The target was an IrrE N-terminal-like domain-containing protein from the Terrabacteria group, or possibly one domain of it. Its site centred on beta strands and the neighbouring helices and loops, and the binder was a nanobody (VHH).

Target sequence: MDNYEVAINGTTLAARILGIETPDVQFFYNQDMTEKGINSVFLKERNIIAFNEEWIKQANPMEIQVTCFHETRHAFQWKLIQGEYQGDSNIDSKTIQIWKEEMNSYNSPTKKDIPEEEYLRQKIEIDAIAFAHFQIMKIYNVKSIIPECIKNEVALKLDYFQEV

Starting nanobody: EVQLQASGGGLVQAGGSLRLSCAASGSLSSYQVFAWYRQSPGKERELVAKSGSYPTEYADSVKGRFTISNDAAKNTVDLQMNSLKPEDTAVYYCNAYRLVYRDGEFVLDEVWGQGTQVTVSS

This is the structural model for those sequences.
Amino acid sequence: MDNYEVAINGTTLAARILGIETPDVQFFYNQDMTEKGINSVFLKERNIIAFNEEWIKQANPMEIQVTCFHETRHAFQWKLIQGEYQGDSNIDSKTIQIWKEEMNSYNSPTKKDIPEEEYLRQKIEIDAIAFAHFQIMKIYNVKSIIPECIKNEVALKLDYFQEV
Amino acid sequence: EVQLQASGGGLVQAGGSLRLSCAASGSLSSYQVFAWYRQSPGKERELVAKSGSYPTEYADSVKGRFTISNDAAKNTVDLQMNSLKPEDTAVYYCNAYRLVYRDGEFVLDEVWGQGTQVTVSS
């Protein structure tokens, strides 16, 4: 299975687990992504997961899977923010409001000119990192990397995902 | 500021062929996804064909009959439509987009063409 297929199938699997429509997976050759070390972004306005094509061509397939789960979790967050999620998410309204503010704020996932630590400490990022870590461990028995500055926050979220 | 202009529509008998062309006012070399959509009266706009870095997509209703292609020499994105059916009657729109970094964030820079009417008679 080539790395393009890994990204498409990984996103499809993540969307199925989350109970949402599969986001549109697109691959872009983009010099700014490469220079900034950015592998993917979720573009909420079109429900697109945009992958850096240069990264895809050489990436470890498991890192692609982690990225698929991470970005698809943002699509799930956006569905909840828009009030369009079908079913019971078990996410309370206060959490959804925090996610809404972060996705509409200066520090949104598509704003990549802020310090890495400030970006990582956003609640939407902690949630997406924890979700991807949990699912990849559950499905593949592999531990994804959790940034040190948020490891305690992620650990609390992992406990949450185990209870539900 | 690239602008797209769709052309090649018209009236054709069922079973016939048409080639739609989407010409750009500037270079398309920096755009990475190209698509044709169509809209019948009273219906929502639907994807017909989409090409990019991977993979080319076609609506199930047009697979094997329609082919999207890029012509860098002519600076166009074309849609070859064969074995046309009355159900293919619609206004056809072309679309292109690329990922750009603007004001500290990644966004889509997309452009749409004006529509061209395709009418397939029985």
């Amino acid at each position: 299975m080539d790395n393009y297929e890994v990204a498409i199938n990984g996103t499809t699997l993540a969307a199925r687990i989350l109970g949402i429509e599969t986001p549109d997976v697109q691959f872009f050759y983009n010099q700014d992504m490469t220079e900034k070390g950015i592998n993917s972004v979720f573009l909420k306005e079109r429900n697109i997961i945009a992958f850096n094509e240069e990264w895809i061509k050489q990436a470890n397939p498991m890192e692609i899977q982690v990225t698929c789960f991470h970005e698809t979790r943002h699509a799930f967050q956006w569905k909840l923010i828009q009030g369009e999620y079908q079913g019971d998410s078990n996410i309370d309204s206060k959490t959804i409001q925090i996610w809404k503010e972060e996705m509409n704020s200066y520090n949104s996932p598509t704003k990549k000119d802020i310090p890495e630590e400030e970006y990582l400490r956003q609640k939407i990022e902690i949630d997406a990192i924890a979700f991807a870590h949990f699912q990849i461990m559950k499905i593949y028995n592999v531990k994804s990397i959790i940034p040190e500055c948020i490891k305690n926050e992620v650990a609390l979220k992992l406990d949450y995902f185990q209870e539900v | 500021e690239v602008q797209l202009q769709a052309s090649g529509g018209g009236l054709v008998q069922a079973g016939g062929s048409l080639r739609l062309s989407c010409a750009a006012s500037g270079s398309l070399s920096s755009y990475q996804v190209f698509a044709w959509y169509r809209q019948s009266p009273g219906k929502e706009r639907e994807l017909v064909a989409k090409s990019g870095s991977y993979p080319t997509e076609y609506a199930d209703s047009v697979k094997g009959r329609f082919t999207i292609s890029n012509d860098a020499a002519k600076n166009t994105v074309d849609l070859q439509m064969n074995s046309l059916k009355p159900e293919d009657t619609a206004v056809y729109y072309c679309n292109a987009y690329r990922l750009v970094y603007r004001d500290g964030e990644f966004v889509l820079d997309e452009v749409w063409g004006q529509g061209t009417q395709v009418t397939v008679s029985s």

Numbering is sequential along each chain and follows no antibody scheme. All structures and changes in binding were computed predictions, and none was checked by experiment.

In the starting model, the binder's CDR3 loop covered target Phe28, Met33, Ile38, Val41 and Leu43 and reached the target loop from Thr110 to Lys112. CDR1 also touched target Phe28, while CDR2 lay by target Tyr4, Ile8, Asp24 and Phe27. Each variant was built on the best design so far, called the baseline, and compared with it.

## Variant 1

Tyr54Asp/Tyr101Trp was predicted to leave the baseline the better binder by far. In CDR2, Tyr54 had rested against target Tyr4, Ile8 and Phe27, whereas aspartate found no lasting partner. In CDR3, Trp101 kept the tyrosine's contacts with target Asp32 and Lys36, though binder Leu99 stopped packing against target Asn30. A short, charged side chain probably suited the nonpolar patch at position 54 poorly, but the two swaps were not separated.

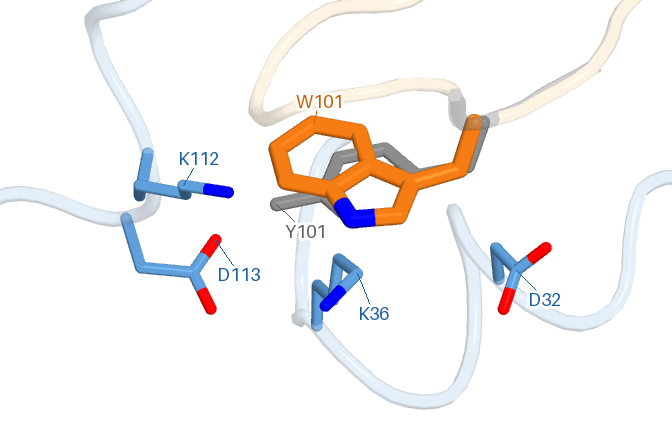
Tyr101Trp is shown with the old side chain in gray, the new one in orange, and target Asp32, Lys36, Lys112 and Asp113 in blue. These views use one predicted model apiece and draw its polar contacts as dashes; the text follows the consensus of the predictions, so the two can differ.

## Variant 2

Once Gly104Ala/Phe106Arg was introduced into CDR3, the nanobody was expected to bind much more loosely. Binder Phe106 had nestled among target Asp32, Met33, Ile38, Val41 and Lys112. Arginine kept Met33 and formed a salt bridge with Asp32, but brought its positive charge near target Lys36. Both swapped positions lost their backbone hydrogen bonds, 104 to target Lys112 and 106 to target Thr110. The salt bridge apparently could not repay the lost packing and backbone pairing.

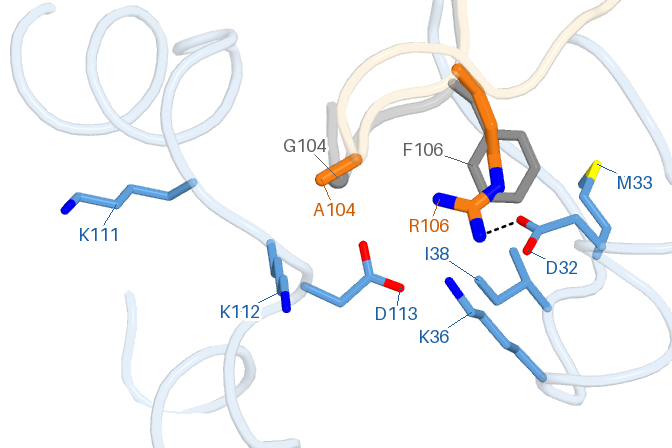
Gly104Ala/Phe106Arg is shown with target residues including Asp32, Met33, Lys36 and Lys112.

## Variant 3

With Leu99Pro/Leu108Phe in place, predicted binding fell sharply. CDR3's Leu99 had spanned target Phe28, Asn30, Met33 and Leu43, while proline retained only Phe28 and the backbone hydrogen bond to Asn30. Further along CDR3, Phe108 added target Ile48 to the leucine's partners, Leu43 and Arg46. Proline's compact ring may have left a hydrophobic gap that this extra contact could not offset.

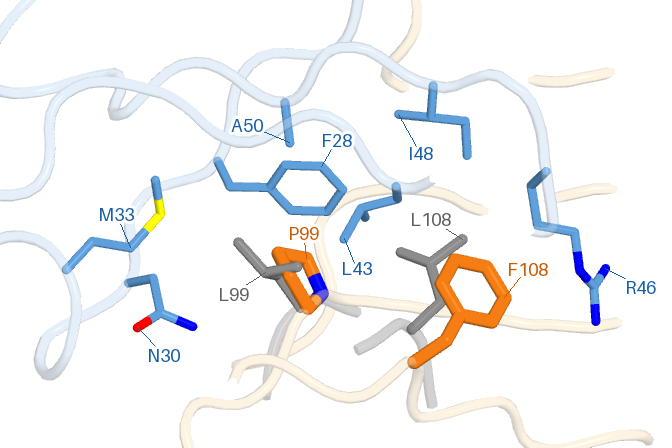
Leu99Pro/Leu108Phe is shown with target residues including Phe28, Met33, Leu43 and Ile48.

## Variant 4

When Leu99Tyr/Phe106His was made, the modelled nanobody bound far worse. Binder Tyr99 still reached target Phe28, Met33 and Leu43 and added Val41, but lost Asn30 and its hydrogen bond. Binder His106 held on to target Val41 alone. The smaller, more polar ring was probably a poor substitute for phenylalanine, although the bulkier residue at 99 could also have contributed.

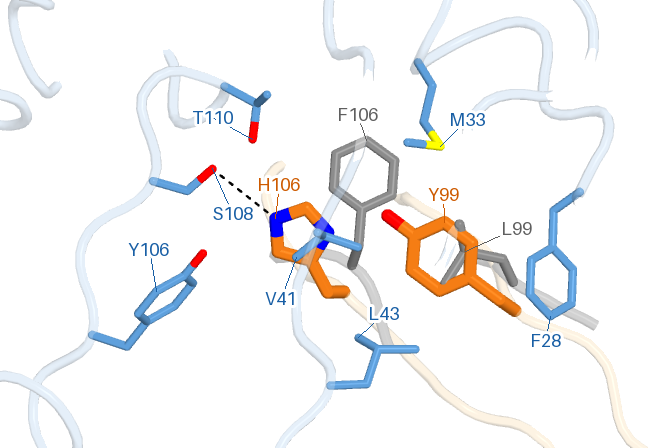
Leu99Tyr/Phe106His is shown with target residues including Phe28, Met33, Val41 and Leu43.

## Variant 5

Against Glu57Asp/Tyr101Gly, the baseline remained the better predicted binder. CDR2's Glu57 had sat near the like charge of target Asp24, and the shorter aspartate made no persistent contact. Glycine at 101 gave up the tyrosine's packing against target Asp32 and Lys36, and binder Leu99 lost target Met33. Any relief from repulsion seemed to be outweighed by the lost packing.

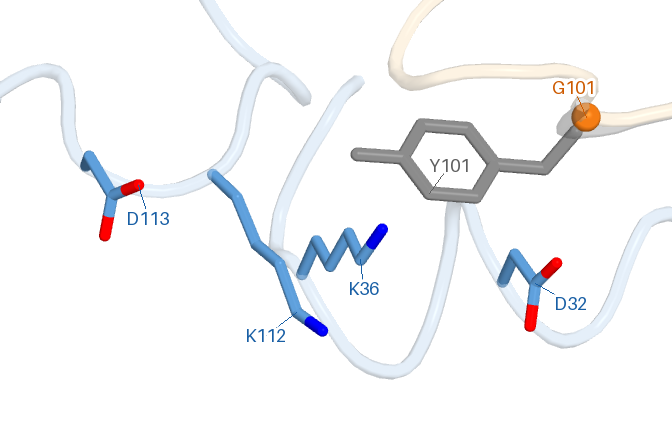
Tyr101Gly is shown with target Asp32, Lys36, Lys112 and Asp113.

## Variant 6

Once it carried Tyr54Phe/Phe106Arg, the nanobody was predicted to bind far more weakly. The swaps removed a hydroxyl in CDR2 and replaced a well-packed CDR3 ring with a charged chain. The complex could not be modelled reliably, so no new contacts could explain the result, though it echoed the earlier variant containing Arg106.

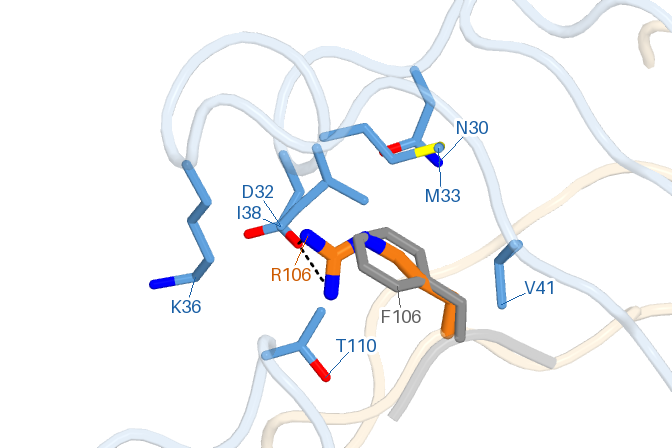
Phe106Arg is shown with target residues including Asp32, Met33, Ile38 and Val41.

## Variant 7

With Gly104Ala/Phe106Gln, computed binding dropped steeply. Binder Gln106 touched only target Met33 and Val41, and binder Ala104 leaned on target Asp113. The backbone bonds to target Thr110 and Lys112 vanished again. Since glutamine is neutral, charge alone was unlikely to explain variant 2. Losing the aromatic ring, glycine's backbone freedom, or both would fit the two results.

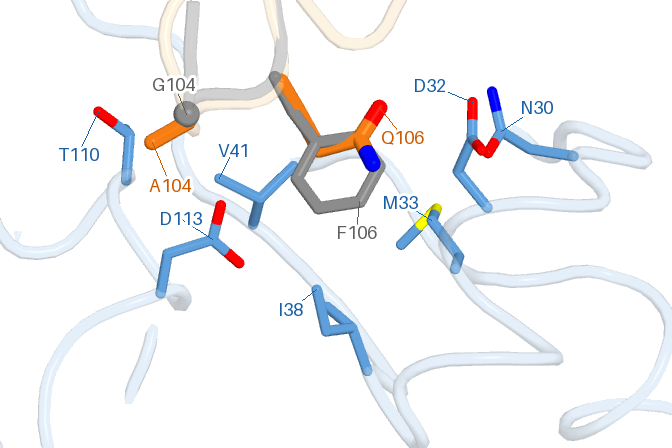
Gly104Ala/Phe106Gln is shown with target residues including Met33, Val41, Thr110 and Asp113.

## Variant 8

When Phe34Val/Pro55Lys was made, the nanobody was predicted to bind better, and this became the baseline. Position 34 in CDR1 had no stable target contact before or after. In CDR2, Pro55 had grazed target Ile8, and lysine had no regular partner.

The contact gains lay next door: binder Val33 and Ser53 engaged target Gln26, and binder Tyr54 hydrogen bonded to target Asp2. Meanwhile, binder Gln32 lost its bond to the backbone of target Tyr29. The swaps may have worked indirectly by resettling the loops, and neither could be credited alone.

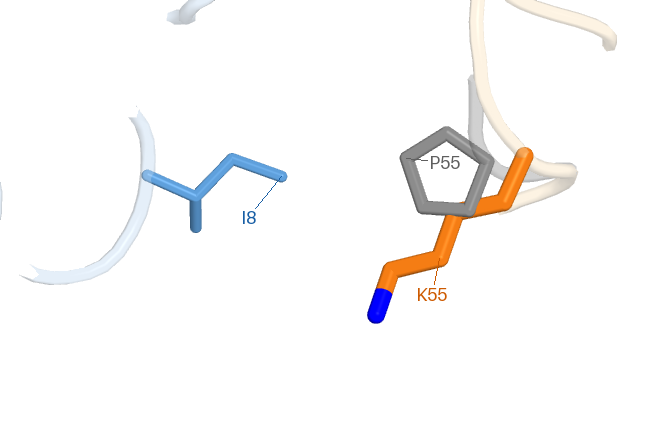
Pro55Lys is shown with target Ile8.

## Variant 9

Tyr54Thr/Leu108Ile left the baseline ahead in predicted binding. Binder Thr54 kept target Tyr4 and Phe27 but lost Ile8 and the hydrogen bond to Asp2. Binder Ile108 retained target Leu43 and Arg46 and added Ile48. Threonine probably lacked the reach to cover the patch and bond at its edge as tyrosine had, though a cost from isoleucine's different branching remained possible.

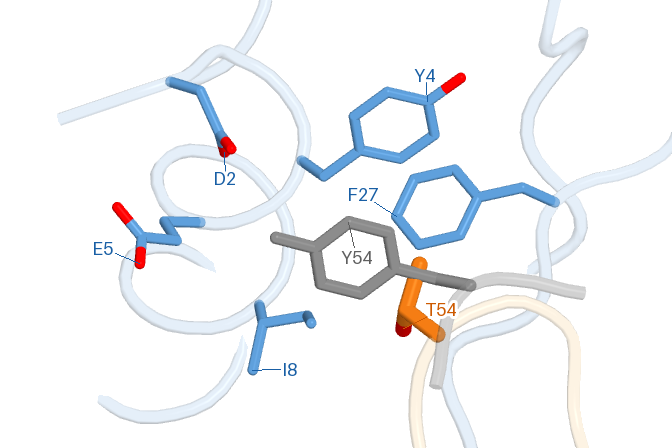
Tyr54Thr is shown with target Asp2, Tyr4, Glu5, Ile8 and Phe27.

## Variant 10

Once Tyr97Lys/Tyr101Trp was introduced, the expected hold on the target was much looser. CDR3's Tyr97 had lain against target Phe28 and Ile48, a nonpolar surface unlikely to welcome a charge, and binder Tyr101 against target Asp32 and Lys36. No dependable placement of the nanobody emerged, leaving the structural cause uncertain.

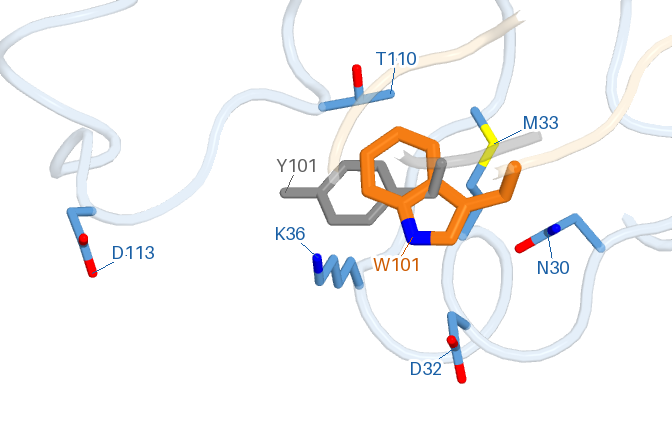
Tyr101Trp is shown with target residues including Asn30, Asp32, Met33 and Lys36.

## Variant 11

With Glu57Asp/Tyr101Gly placed on the newer baseline, predicted binding stayed about level, and the pair was not kept. Binder Asp57 remained near target Asp24, while binder Gly101 only brushed target Asn30 and Asp32. Elsewhere, binder Val33 gained target Phe28, binder Lys55 gained target Ile8, and binder Ser53 traded its bonds to target Gln26 for one to Glu53. These adjustments may have offset the missing ring. The same pair had lost ground in variant 5, so its effect appeared to depend on the surrounding sequence.

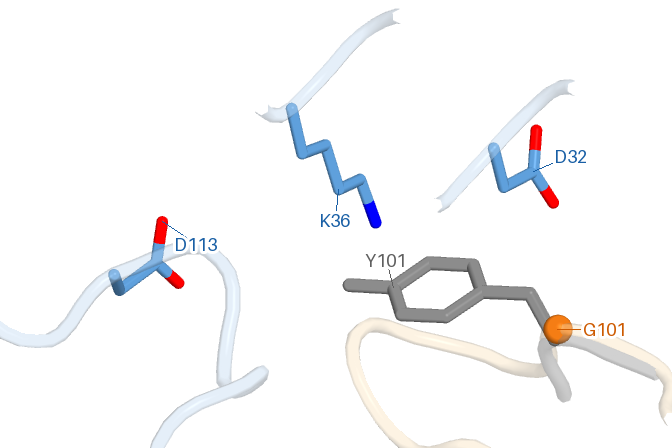
Tyr101Gly is shown with target Asp32, Lys36 and Asp113.

## Variant 12

When Leu99Glu/Glu105Arg was made, the nanobody was computed to bind far worse. Binder Glu99 lost the leucine's packing against target Asn30, Met33 and Leu43. Also in CDR3, Arg105 left target Thr110 and Lys111 and merely skimmed target Glu45 and Tyr106. The nanobody shifted, losing its backbone bonds to target Thr110 and Lys112. A carboxylate on a hydrophobic surface and a positive charge beside the target's lysines were both plausible causes.

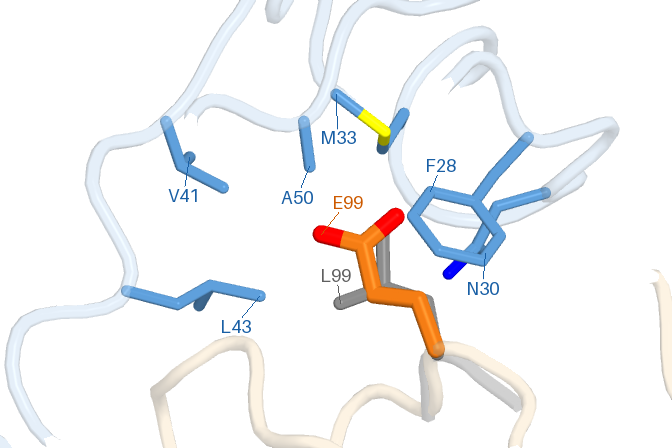
Leu99Glu is shown with target residues including Phe28, Asn30, Met33 and Leu43.

## Variant 13

Val100Thr/Leu108Trp left the baseline much the stronger predicted binder. In CDR3, Val100 had scarcely met target Asn30, and threonine made no lasting contact. Binder Trp108 spread beyond target Leu43 and Arg46 onto Gln26, Phe28 and Ile48, while binder Val33 and Ser53 lost their hold on Gln26. The large indole may have won its contacts at the expense of CDR1 and CDR2.

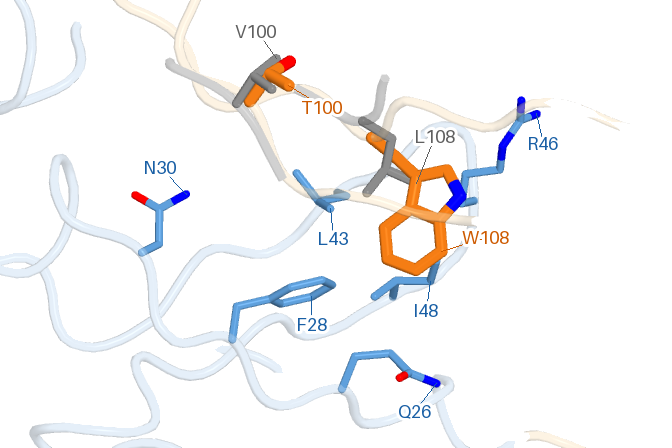
Val100Thr/Leu108Trp is shown with target Gln26, Phe28, Asn30, Leu43, Arg46 and Ile48.

## Variant 14

Once Lys50His/Leu99Ala was introduced, the modelled nanobody bound more loosely. CDR2's Lys50 had formed a salt bridge with target Asp24, which the shorter, mostly neutral histidine hardly reached. Binder Ala99 kept target Phe28 and the backbone bond to Asn30 but lost Met33 and Leu43, much as proline had. Either the missing charge pair or the thinner hydrophobic cover could have explained the decline.

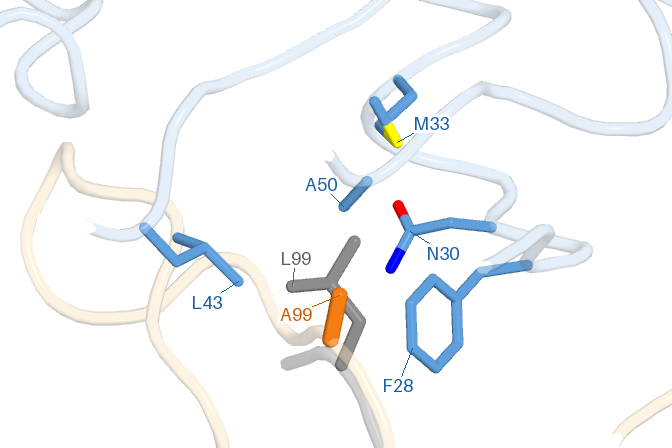
Leu99Ala is shown with target Phe28, Asn30, Met33, Leu43 and Ala50.

## Variant 15

With Glu57Asp/Val107Glu in place, predicted binding rose, and both swaps joined the baseline. Binder Asp57 still sat near the like charge of target Asp24. In CDR3, Glu107 just grazed target Leu43, where valine had made no stable contact. Elsewhere, binder Val33 gained target Phe28 and binder Tyr54 bonded to target Glu5. Binder Ser53 gained a bond to target Glu53 but lost its Gln26 bonds and Phe27 packing. The swapped residues' own contacts did not explain the improvement, which may have been indirect.

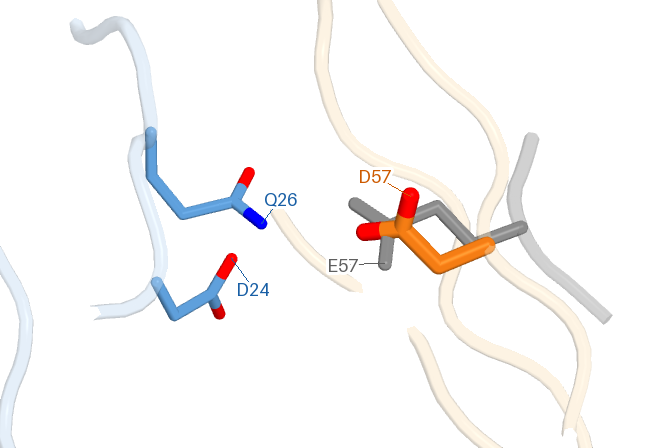
Glu57Asp is shown with target Asp24 and Gln26.

## Variant 16

When Tyr97Lys/Phe106His was made, the nanobody was expected to bind much worse. Binder Lys97 preserved packing against target Phe28 and Ile48 but put a positive charge near Arg46. Binder His106 kept target Asp32 and Met33, touched Thr110 and hydrogen bonded to Asn30, yet lost Ile38, Val41 and Lys112. Repulsion and reduced hydrophobic contact probably outweighed the new bond.

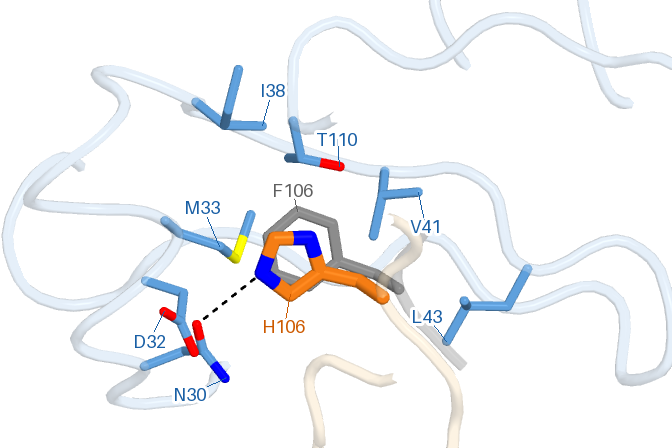
Phe106His is shown with target residues including Asn30, Met33, Ile38 and Val41.

## Variant 17

Tyr54Leu/Leu108Trp was predicted to fall far short of the baseline. Binder Tyr54 had engaged target Asp2, Tyr4, Glu5, Ile8 and Phe27, whereas leucine lay against target Tyr29 and Glu53 in a repositioned complex. Binder Trp108 again extended onto target Gln26, Phe28 and Ile48. Binder Val33 lost the first two, and binder Lys50 lost its salt bridge to target Asp24. Crowding by tryptophan and the loss of tyrosine's anchoring may both have moved the nanobody.

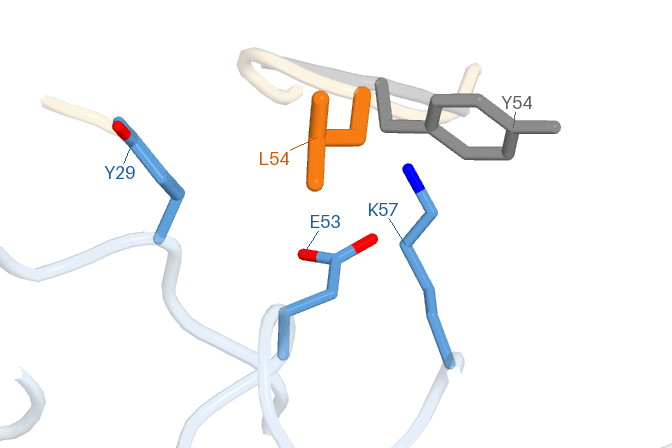
Tyr54Leu is shown with target Tyr29, Glu53 and Lys57, with the old binder overlaid on the new pose.

## The resulting design

The best design was variant 15, which carried Phe34Val/Pro55Lys/Glu57Asp/Val107Glu. It was predicted to bind far better than the starting nanobody, and its interface was modelled with confidence.

Final nanobody: EVQLQASGGGLVQAGGSLRLSCAASGSLSSYQVVAWYRQSPGKERELVAKSGSYKTDYADSVKGRFTISNDAAKNTVDLQMNSLKPEDTAVYYCNAYRLVYRDGEFELDEVWGQGTQVTVSS

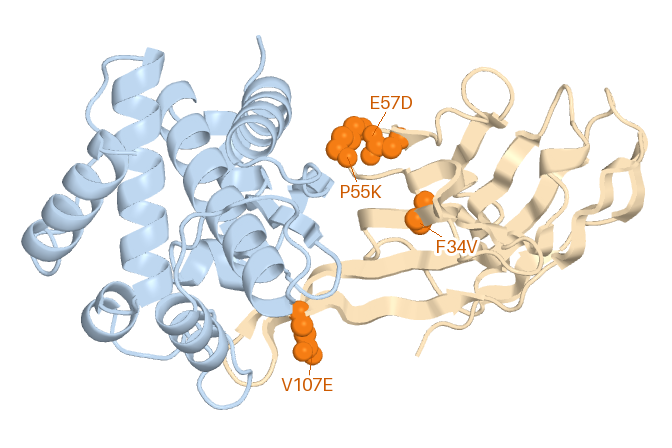
The whole final complex is shown with the target in pale blue, the binder in pale orange, and side chains that differ from the start as orange spheres.

The predictions favored keeping the main packing residues and varying those around them. Because swaps always came in pairs, preferences at single positions were inferences. In CDR3, the favored residues were leucine at 99 across target Phe28, Met33 and Leu43, and phenylalanine at 106 against target Met33, Ile38 and Val41. They were supported by an uncharged aromatic at 97, a modestly sized leucine at 108, and glycine at 104 for backbone pairing with target Lys112. Binder Tyr101 appeared dispensable in one setting.

In CDR2, the models favored tyrosine at 54, with its ring on target Tyr4, Ile8 and Phe27 and hydrogen bonds to Asp2 and Glu5. Complementary charges completed the final interface, where binder Lys50 and Lys55 paired with target Asp24, and binder Glu110 with target Arg46.

The predictions disfavored variants with polar or charged residues at binder position 106, shorter, charged or bulkier ones at 99, large aromatics at 108, lysine at 97, or any tested replacement for Tyr54. Extra contacts were a poor guide to predicted binding when they came with the loss of this hydrophobic fit.